Researcher: The target is the HEPN domain-containing protein from Thermofilum.

Target sequence: MAVQWSVKSVKDYVDACSETRLREQCVREAEESVGTWVYRASYSFFLSGVLGRAIQRVPPDIAWKVHEYLVVKPRSRIPFDEQLYRVLIEVFRAVEESPATPEEKLHARRLRELVETALALRSSIERE

Starting binder: SLAEAFFQGFVEFMSPLIRSAERSGDTEKLRRARRFLREQREELGAMSPEQLEEIRRRIREELQ

Predicted structure:
């Protein structure tokens, strides 16, 4: 069964993990799990056609990066990549602003918030 | 046909990318986009109805 992450559960995991381990390591583990889940959800948007309708609302260079990420790169565990996460935020925002169903828009918002949380957690450890 | 629905999603995704590459004369991007669509059509055409339904179920689970 795939773990479905939320902003709350990611933060709760990092907090609990940090009680006994280095916070940097806890953040990196959370990023790997979030990245894997976000990748699968993005690929589902791709396969379902939701992304195809939304992608027409983003600049072509952003759309090509999404294609590279979802199609050209090997299917493997997705490591943290700040530039890719920023591209995904733009794409998920495009889904939210498109004529998608309310359920699809809500899911895209949840994914965008999750990616934003991962970026914030990474920033917090890099300032240290 | 579920395979046709999946393929139409890929076409919708690739259409603006193909138009952009045509406008800019980027032959490498055109080649890659055409190869991607060909490969997806072949892969989907080789799938059994049971395989296609499993993909549909996974999509629904991931989008919940």
């Amino acid at each position: 069964m795939a773990v479905q992450w939320s902003v709350k559960s990611v933060k709760d995991y990092v907090d609990a993990c940090s009680e006994t381990r280095l916070r940097e390591q806890c953040v990196r583990e959370a990023e790997e799990s979030v990245g894997t889940w976000v990748y699968r959800a993005s690929y589902s948007f791709f396969l379902s056609g939701v992304l195809g309708r939304a992608i027409q609302r983003v600049p072509p260079d952003i759309a090509w990066k999404v294609h590279e990420y979802l199609v050209v790169k090997p299917r493997s565990r997705i490591p943290f990549d700040e530039q890719l996460y920023r591209v995904l935020i733009e794409v998920f925002r495009a889904v939210e602003e498109s004529p998608a169903t309310p359920e699809e828009k809500l899911h895209a918002r949840r994914l965008r918030e999750l990616v934003e949380t991962a970026l914030a957690l990474r920033s917090s450890i890099e300032r240290e | 046909s579920l395979a046709e629905a999946f393929f139409q999603g890929f076409v919708e995704f690739m259409s603006p990318l193909i138009r952009s590459a045509e406008r800019s004369g980027d032959t490498e991007k055109l080649r890659r986009a055409r190869r991607f669509l060909r490969e997806q059509r072949e892969e989907l055409g080789a799938m059994s109805p049971e395989q296609l339904e499993e993909i549909r179920r996974r999509i629904r689970e991931e989008l919940q």

All structures and binding effects here are computed, not measured.

Does changing the binder's glycine 9 to asparagine and glutamate 62 to glutamine loosen its hold?

Modeller: No, the predicted hold becomes much firmer. Gly9 only grazed the target, whereas Asn9 hydrogen-bonds to the backbone of target Leu47 and Ser48. Gln62 gives up a salt bridge to target Arg40, rests against Ala41 and Ser44, and keeps a backbone hydrogen bond to His107. Binder Phe6 and Ile55 now reach target Leu47. The new hydrogen bonds plausibly help, though neither replacement is isolated. Both carry forward.

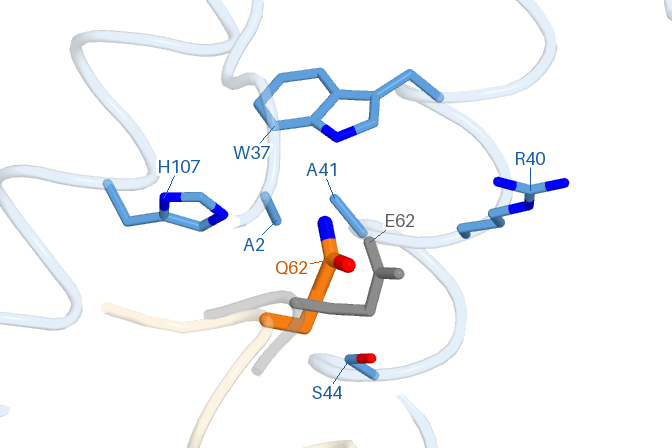
Glutamate 62 to glutamine, old side chain gray and new orange, with target residues including Arg40, Ser44 and His107 in blue. Throughout, dashed lines are the polar contacts of just the one model drawn; the text counts only contacts that most of the models share.

Researcher: What is the impact of leucine 17 to phenylalanine with phenylalanine 36 to serine?

Modeller: Strongly negative, the model predicts. Leu17, in the first helix, lay against target Ala63, Trp64 and His67, while Phe36, in the second, covered Phe46 and Val71. The variant has no reliable placement. Crowding at 17 or lost hydrophobic bulk at 36 could be responsible.

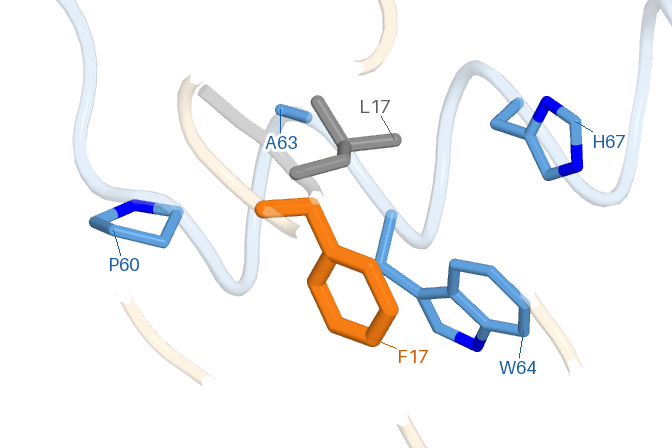
Leucine 17 to phenylalanine, with target Ala63, Trp64 and His67.

Researcher: Would leucine 17 to methionine, lysine 29 to leucine and leucine 63 to threonine strengthen binding?

Modeller: No, predicted binding weakens sharply. Leu17 and Lys29 both met target Trp64, and Leu63 sat on Ser44 and Phe45. With no dependable bound structure, the cause stays unclear.

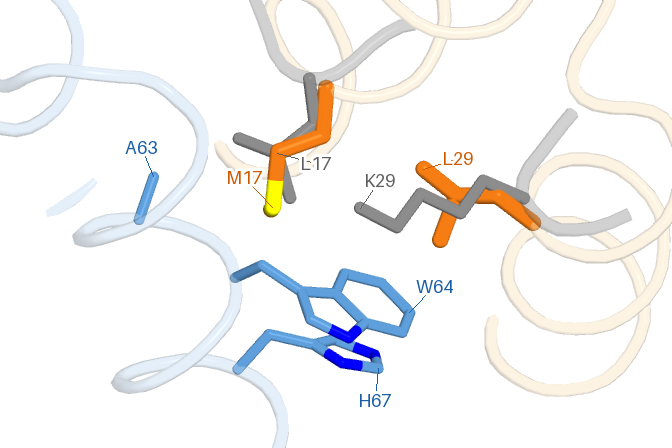
Leucine 17 to methionine and lysine 29 to leucine, with target Ala63, Trp64 and His67.

Researcher: Rank glutamate 12 to phenylalanine, glutamate 43 to lysine and isoleucine 59 to valine against the best design so far.

Modeller: The variant is predicted to bind more strongly. Phe12 keeps glutamate's contact with target Gly52 and the backbone hydrogen bond to Gln56, and adds packing against Arg53 and Gln56. Position 43 makes no lasting contact either way, and the shorter Val59 keeps target Ser44 but loses Leu47. The ring's broad face may explain the gain, but the replacements come together. All three carry forward.

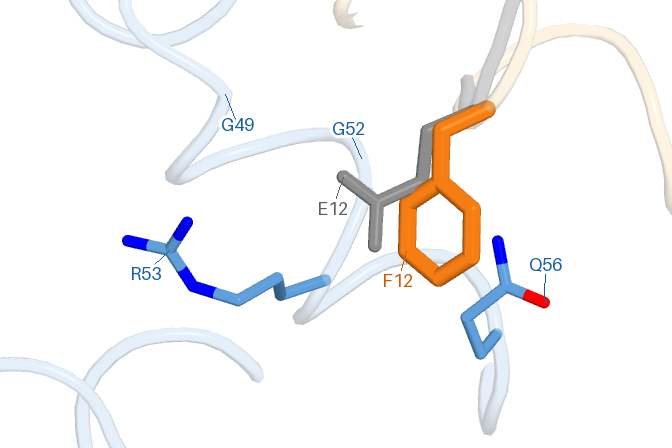
Glutamate 12 to phenylalanine, with target Gly52, Arg53 and Gln56.

Researcher: Do phenylalanine 10 to isoleucine, lysine 29 to arginine and leucine 63 to serine reduce the hold?

Modeller: Yes, the predicted hold drops greatly. Ile10 still meets target Phe46 and Leu47, and Arg29 still meets Trp64. Ser63 loses leucine's contact with target Phe45 and only brushes Glu103. That lost nonpolar contact may contribute.

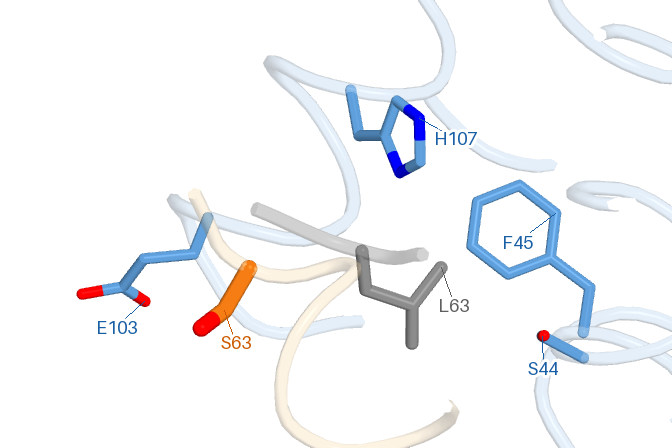
Leucine 63 to serine, with target Phe45, Glu103 and His107.

Researcher: How do phenylalanine 13 to alanine and leucine 17 to isoleucine affect binding?

Modeller: The predicted effect is very negative. Phe13 nestled among target Phe46, Leu51, Gly52, Ile55, Val66 and His67, with Leu17 alongside. Alanine's methyl group could hardly fill that largely hydrophobic site, which may be why no convincing complex emerges.

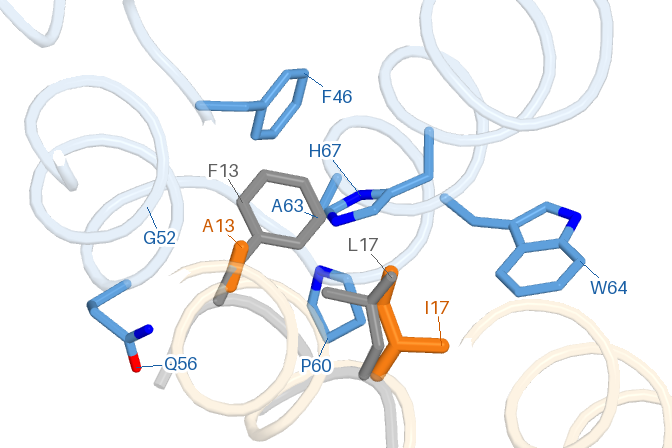
Phenylalanine 13 to alanine and leucine 17 to isoleucine, with target Phe46, Trp64 and His67.

Researcher: With methionine 14 to serine and leucine 63 to asparagine, would binding get stronger?

Modeller: No, it is expected to weaken greatly. Met14 leaned on target His67, which the short serine scarcely reaches. Asn63 still touches target Phe45, but a polar amide probably suits that ring less than leucine does.

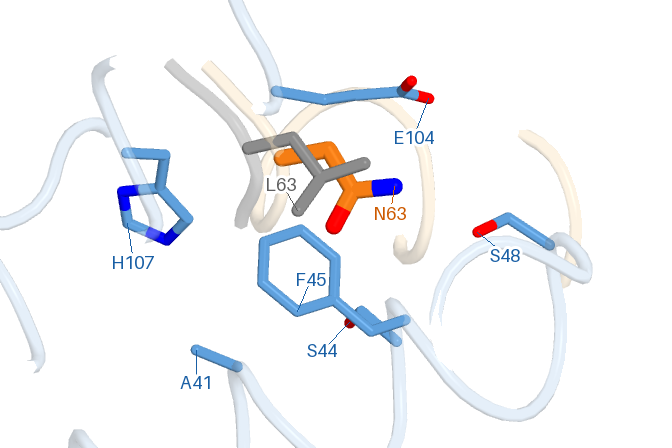
Leucine 63 to asparagine, with target Ser44, Phe45 and His107.

Researcher: Which binds more strongly, the best design so far or a variant with phenylalanine 10 to isoleucine, lysine 29 to arginine and glutamate 39 to arginine?

Modeller: The best design so far, by a wide predicted margin. Ile10 retains target Phe46 and Leu47, Arg29 keeps Trp64 and adds a salt bridge to Glu68, and position 39 forms no stable contact before or after. These contacts don't explain the loss. Ile10 and Arg29 also appeared together earlier, so either is suspect.

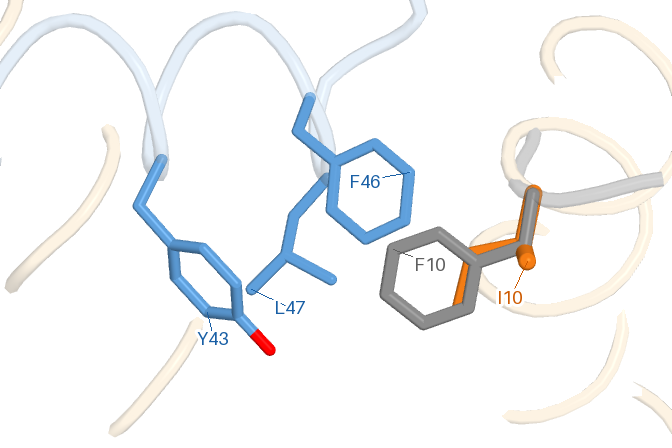
Phenylalanine 10 to isoleucine, with target Tyr43, Phe46 and Leu47.

Researcher: Does phenylalanine 13 to alanine with lysine 29 to arginine weaken the hold?

Modeller: Yes, severely, according to the prediction, and the placement becomes uncertain. Earlier Arg29 variants stayed seated against target Trp64, so removing the ring beside target Phe46 and Leu51 is the likelier cause.

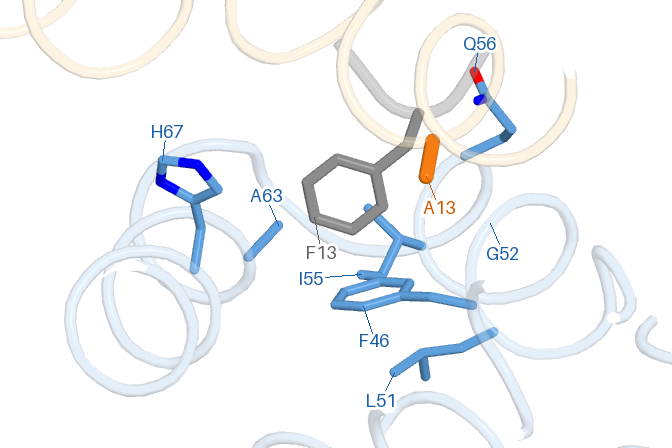
Phenylalanine 13 to alanine, with target Phe46, Leu51 and Ile55.

Researcher: How would you describe the impact of proline 16 to methionine, valine 59 to tyrosine and glutamate 61 to methionine?

Modeller: Heavily negative in the model, with no trustworthy complex. Pro16 rested on target Gln56, Val59 on Ser44, and Glu61 skimmed Met1. Tyrosine may be too large for valine's spot, though the other replacements could matter too.

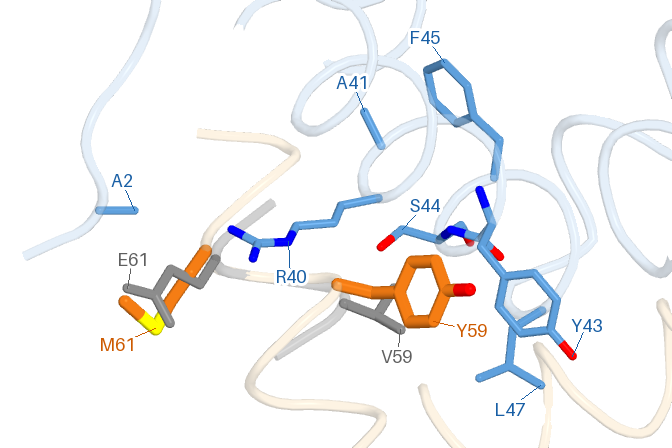
Valine 59 to tyrosine and glutamate 61 to methionine, laid onto the earlier design's pose, with target Arg40, Ser44 and Leu47.

Researcher: Would phenylalanine 13 to alanine, serine 20 to histidine and glutamine 62 to aspartate tighten binding?

Modeller: No, predicted binding falls steeply, again without a clear placement. Ser20 touched target Pro60, and Gln62 met Arg40, Ser44 and His107. Earlier Ala13 variants behaved alike, so this says little about the other two replacements.

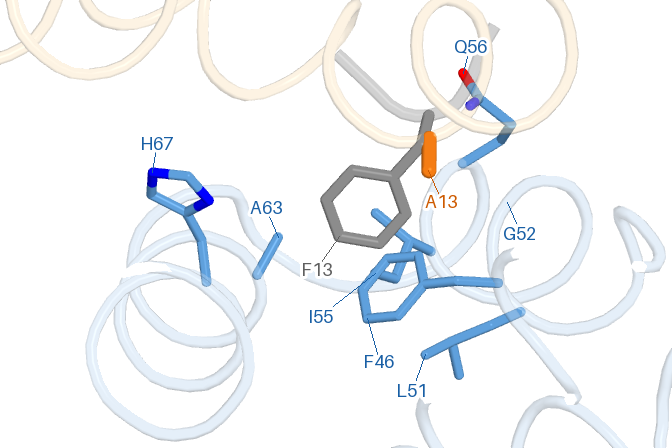
Phenylalanine 13 to alanine, with target Phe46, Val-free neighbours Leu51 and Ile55, and His67.

Researcher: How does leucine 17 to isoleucine with glutamate 61 to arginine rank?

Modeller: The best design so far is predicted to bind more strongly. Ile17 keeps target Ala63 and Trp64 but loses His67, perhaps because it branches closer to the backbone. Arg61 loses glutamate's faint touch on target Met1. Binder Pro16 gains target Ile55, and binder Arg32 gains Trp64 and a salt bridge to Glu68, without making up the difference. This variant stays seated, which further implicates Ala13 in the earlier pairing with Ile17.

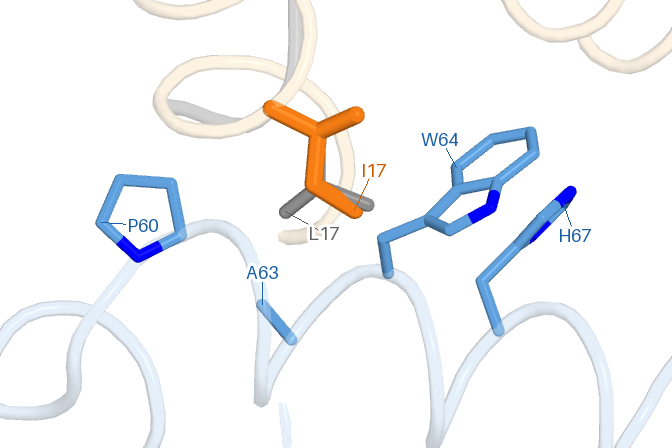
Leucine 17 to isoleucine, with target Ala63, Trp64 and His67.

Researcher: Do phenylalanine 12 to tyrosine and leucine 17 to aspartate reduce the hold?

Modeller: Yes, the computed hold is far weaker, and no credible complex forms. Tyrosine only adds a hydroxyl to the ring that lay along target Arg53 and Gln56. Aspartate would put a charge against target Ala63 and Trp64, which seems more disruptive.

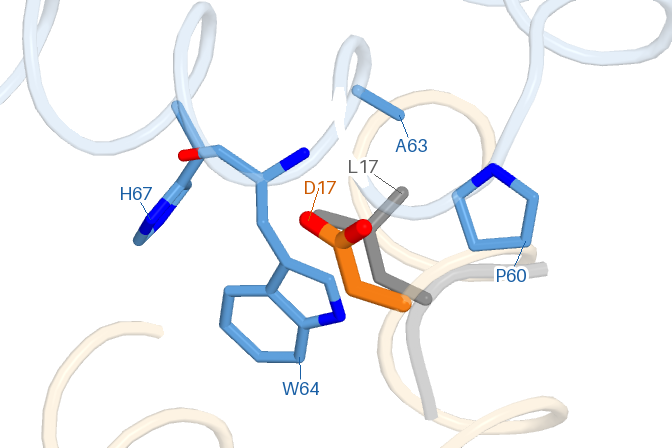
Leucine 17 to aspartate, laid onto the earlier design's pose, with target Ala63, Trp64 and His67.

Researcher: What effect do phenylalanine 6 to isoleucine and phenylalanine 13 to valine have?

Modeller: A large negative one is predicted, with the binder's position unresolved. Phe6 covered target Leu47. Valine is hydrophobic but, like alanine, probably too small for the Phe13 site, although Ile6 may share the blame.

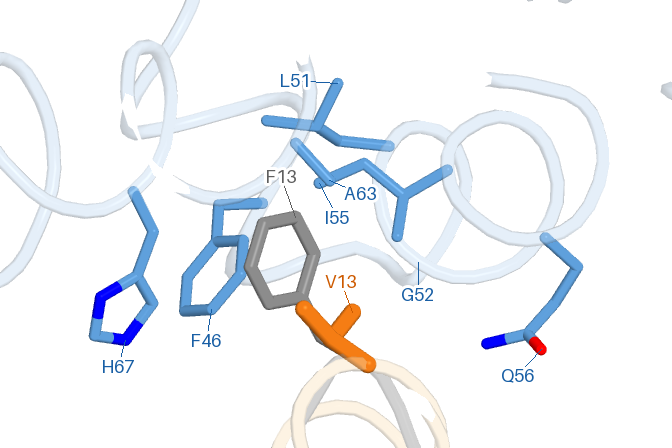
Phenylalanine 13 to valine, with target Phe46, Leu51 and Ile55.

Researcher: If the binder carried proline 16 to isoleucine and arginine 19 to tryptophan, would binding strengthen?

Modeller: No, the model expects much weaker binding and finds no secure placement. Pro16 sat against target Gln56, which Arg19 just grazed. Proline can bend a helix, so replacing it might reshape the first helix.

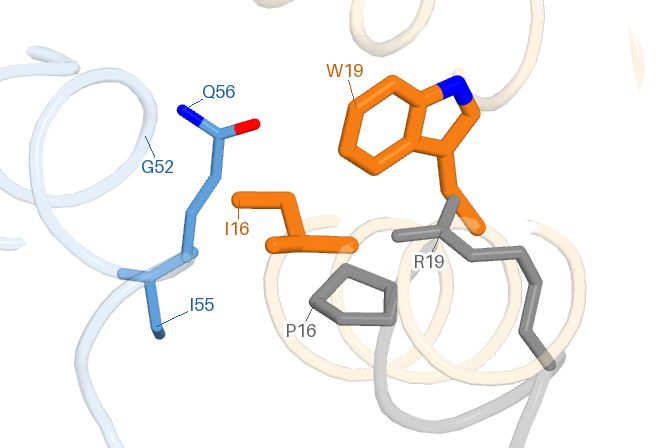
Proline 16 to isoleucine and arginine 19 to tryptophan, with target Gly52, Ile55 and Gln56.

Researcher: Rank proline 16 to arginine with isoleucine 55 to phenylalanine against the best design so far.

Modeller: The variant is predicted to bind far more weakly, with no settled complex. Binder Ile55 touched target Leu47, where a ring might not fit. Every variant replacing Pro16 loses its placement, suggesting that its compact shape matters, though it never changes alone.

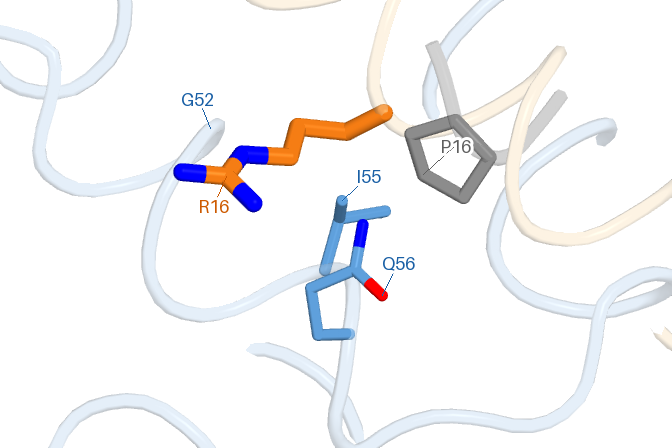
Proline 16 to arginine, with target Gly52, Ile55 and Gln56.

Researcher: Which design is best overall?

Modeller: The one with Asn9, Phe12, Lys43, Val59 and Gln62. It has a confidently modelled interface and is predicted to bind far better than the start.

Final sequence: SLAEAFFQNFVFFMSPLIRSAERSGDTEKLRRARRFLREQREKLGAMSPEQLEEIRRRVREQLQ

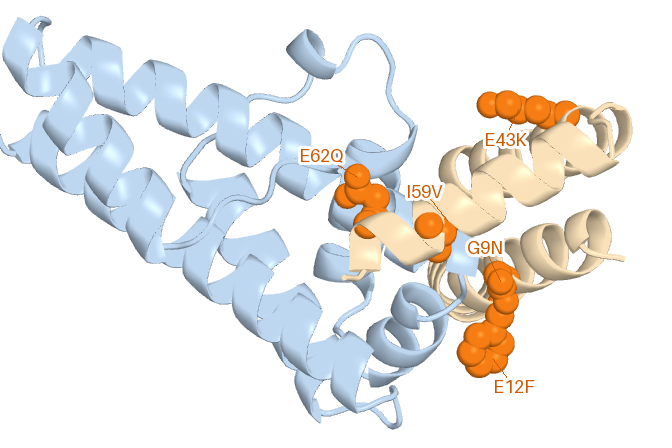
The final complex, target pale blue and binder pale orange, with side chains that differ from the start as orange spheres.

Researcher: What does this target want from a binder?

Modeller: The predictions favor a mostly hydrophobic first helix: Phe13 in the site around target Phe46 and Leu51, Leu17 and Met14 by His67, and Phe6 and Phe10 over Leu47. Along its edge, they favor Asn9 bonding to the target backbone, Phe12 along Arg53 and Gln56, and compact Pro16.

From the other helices, they favor Lys29 on target Trp64, Phe36 on Phe46 and Val71, aliphatic side chains at 55, 59 and 63 by Leu47, Ser44 and Phe45, and Gln62 by His107.

They argue against shrinking Phe13, replacing Pro16 or Leu17, and making 14 or 63 polar, and an added salt bridge is no guarantee of improvement. Every variant combines replacements, so these preferences remain inferences.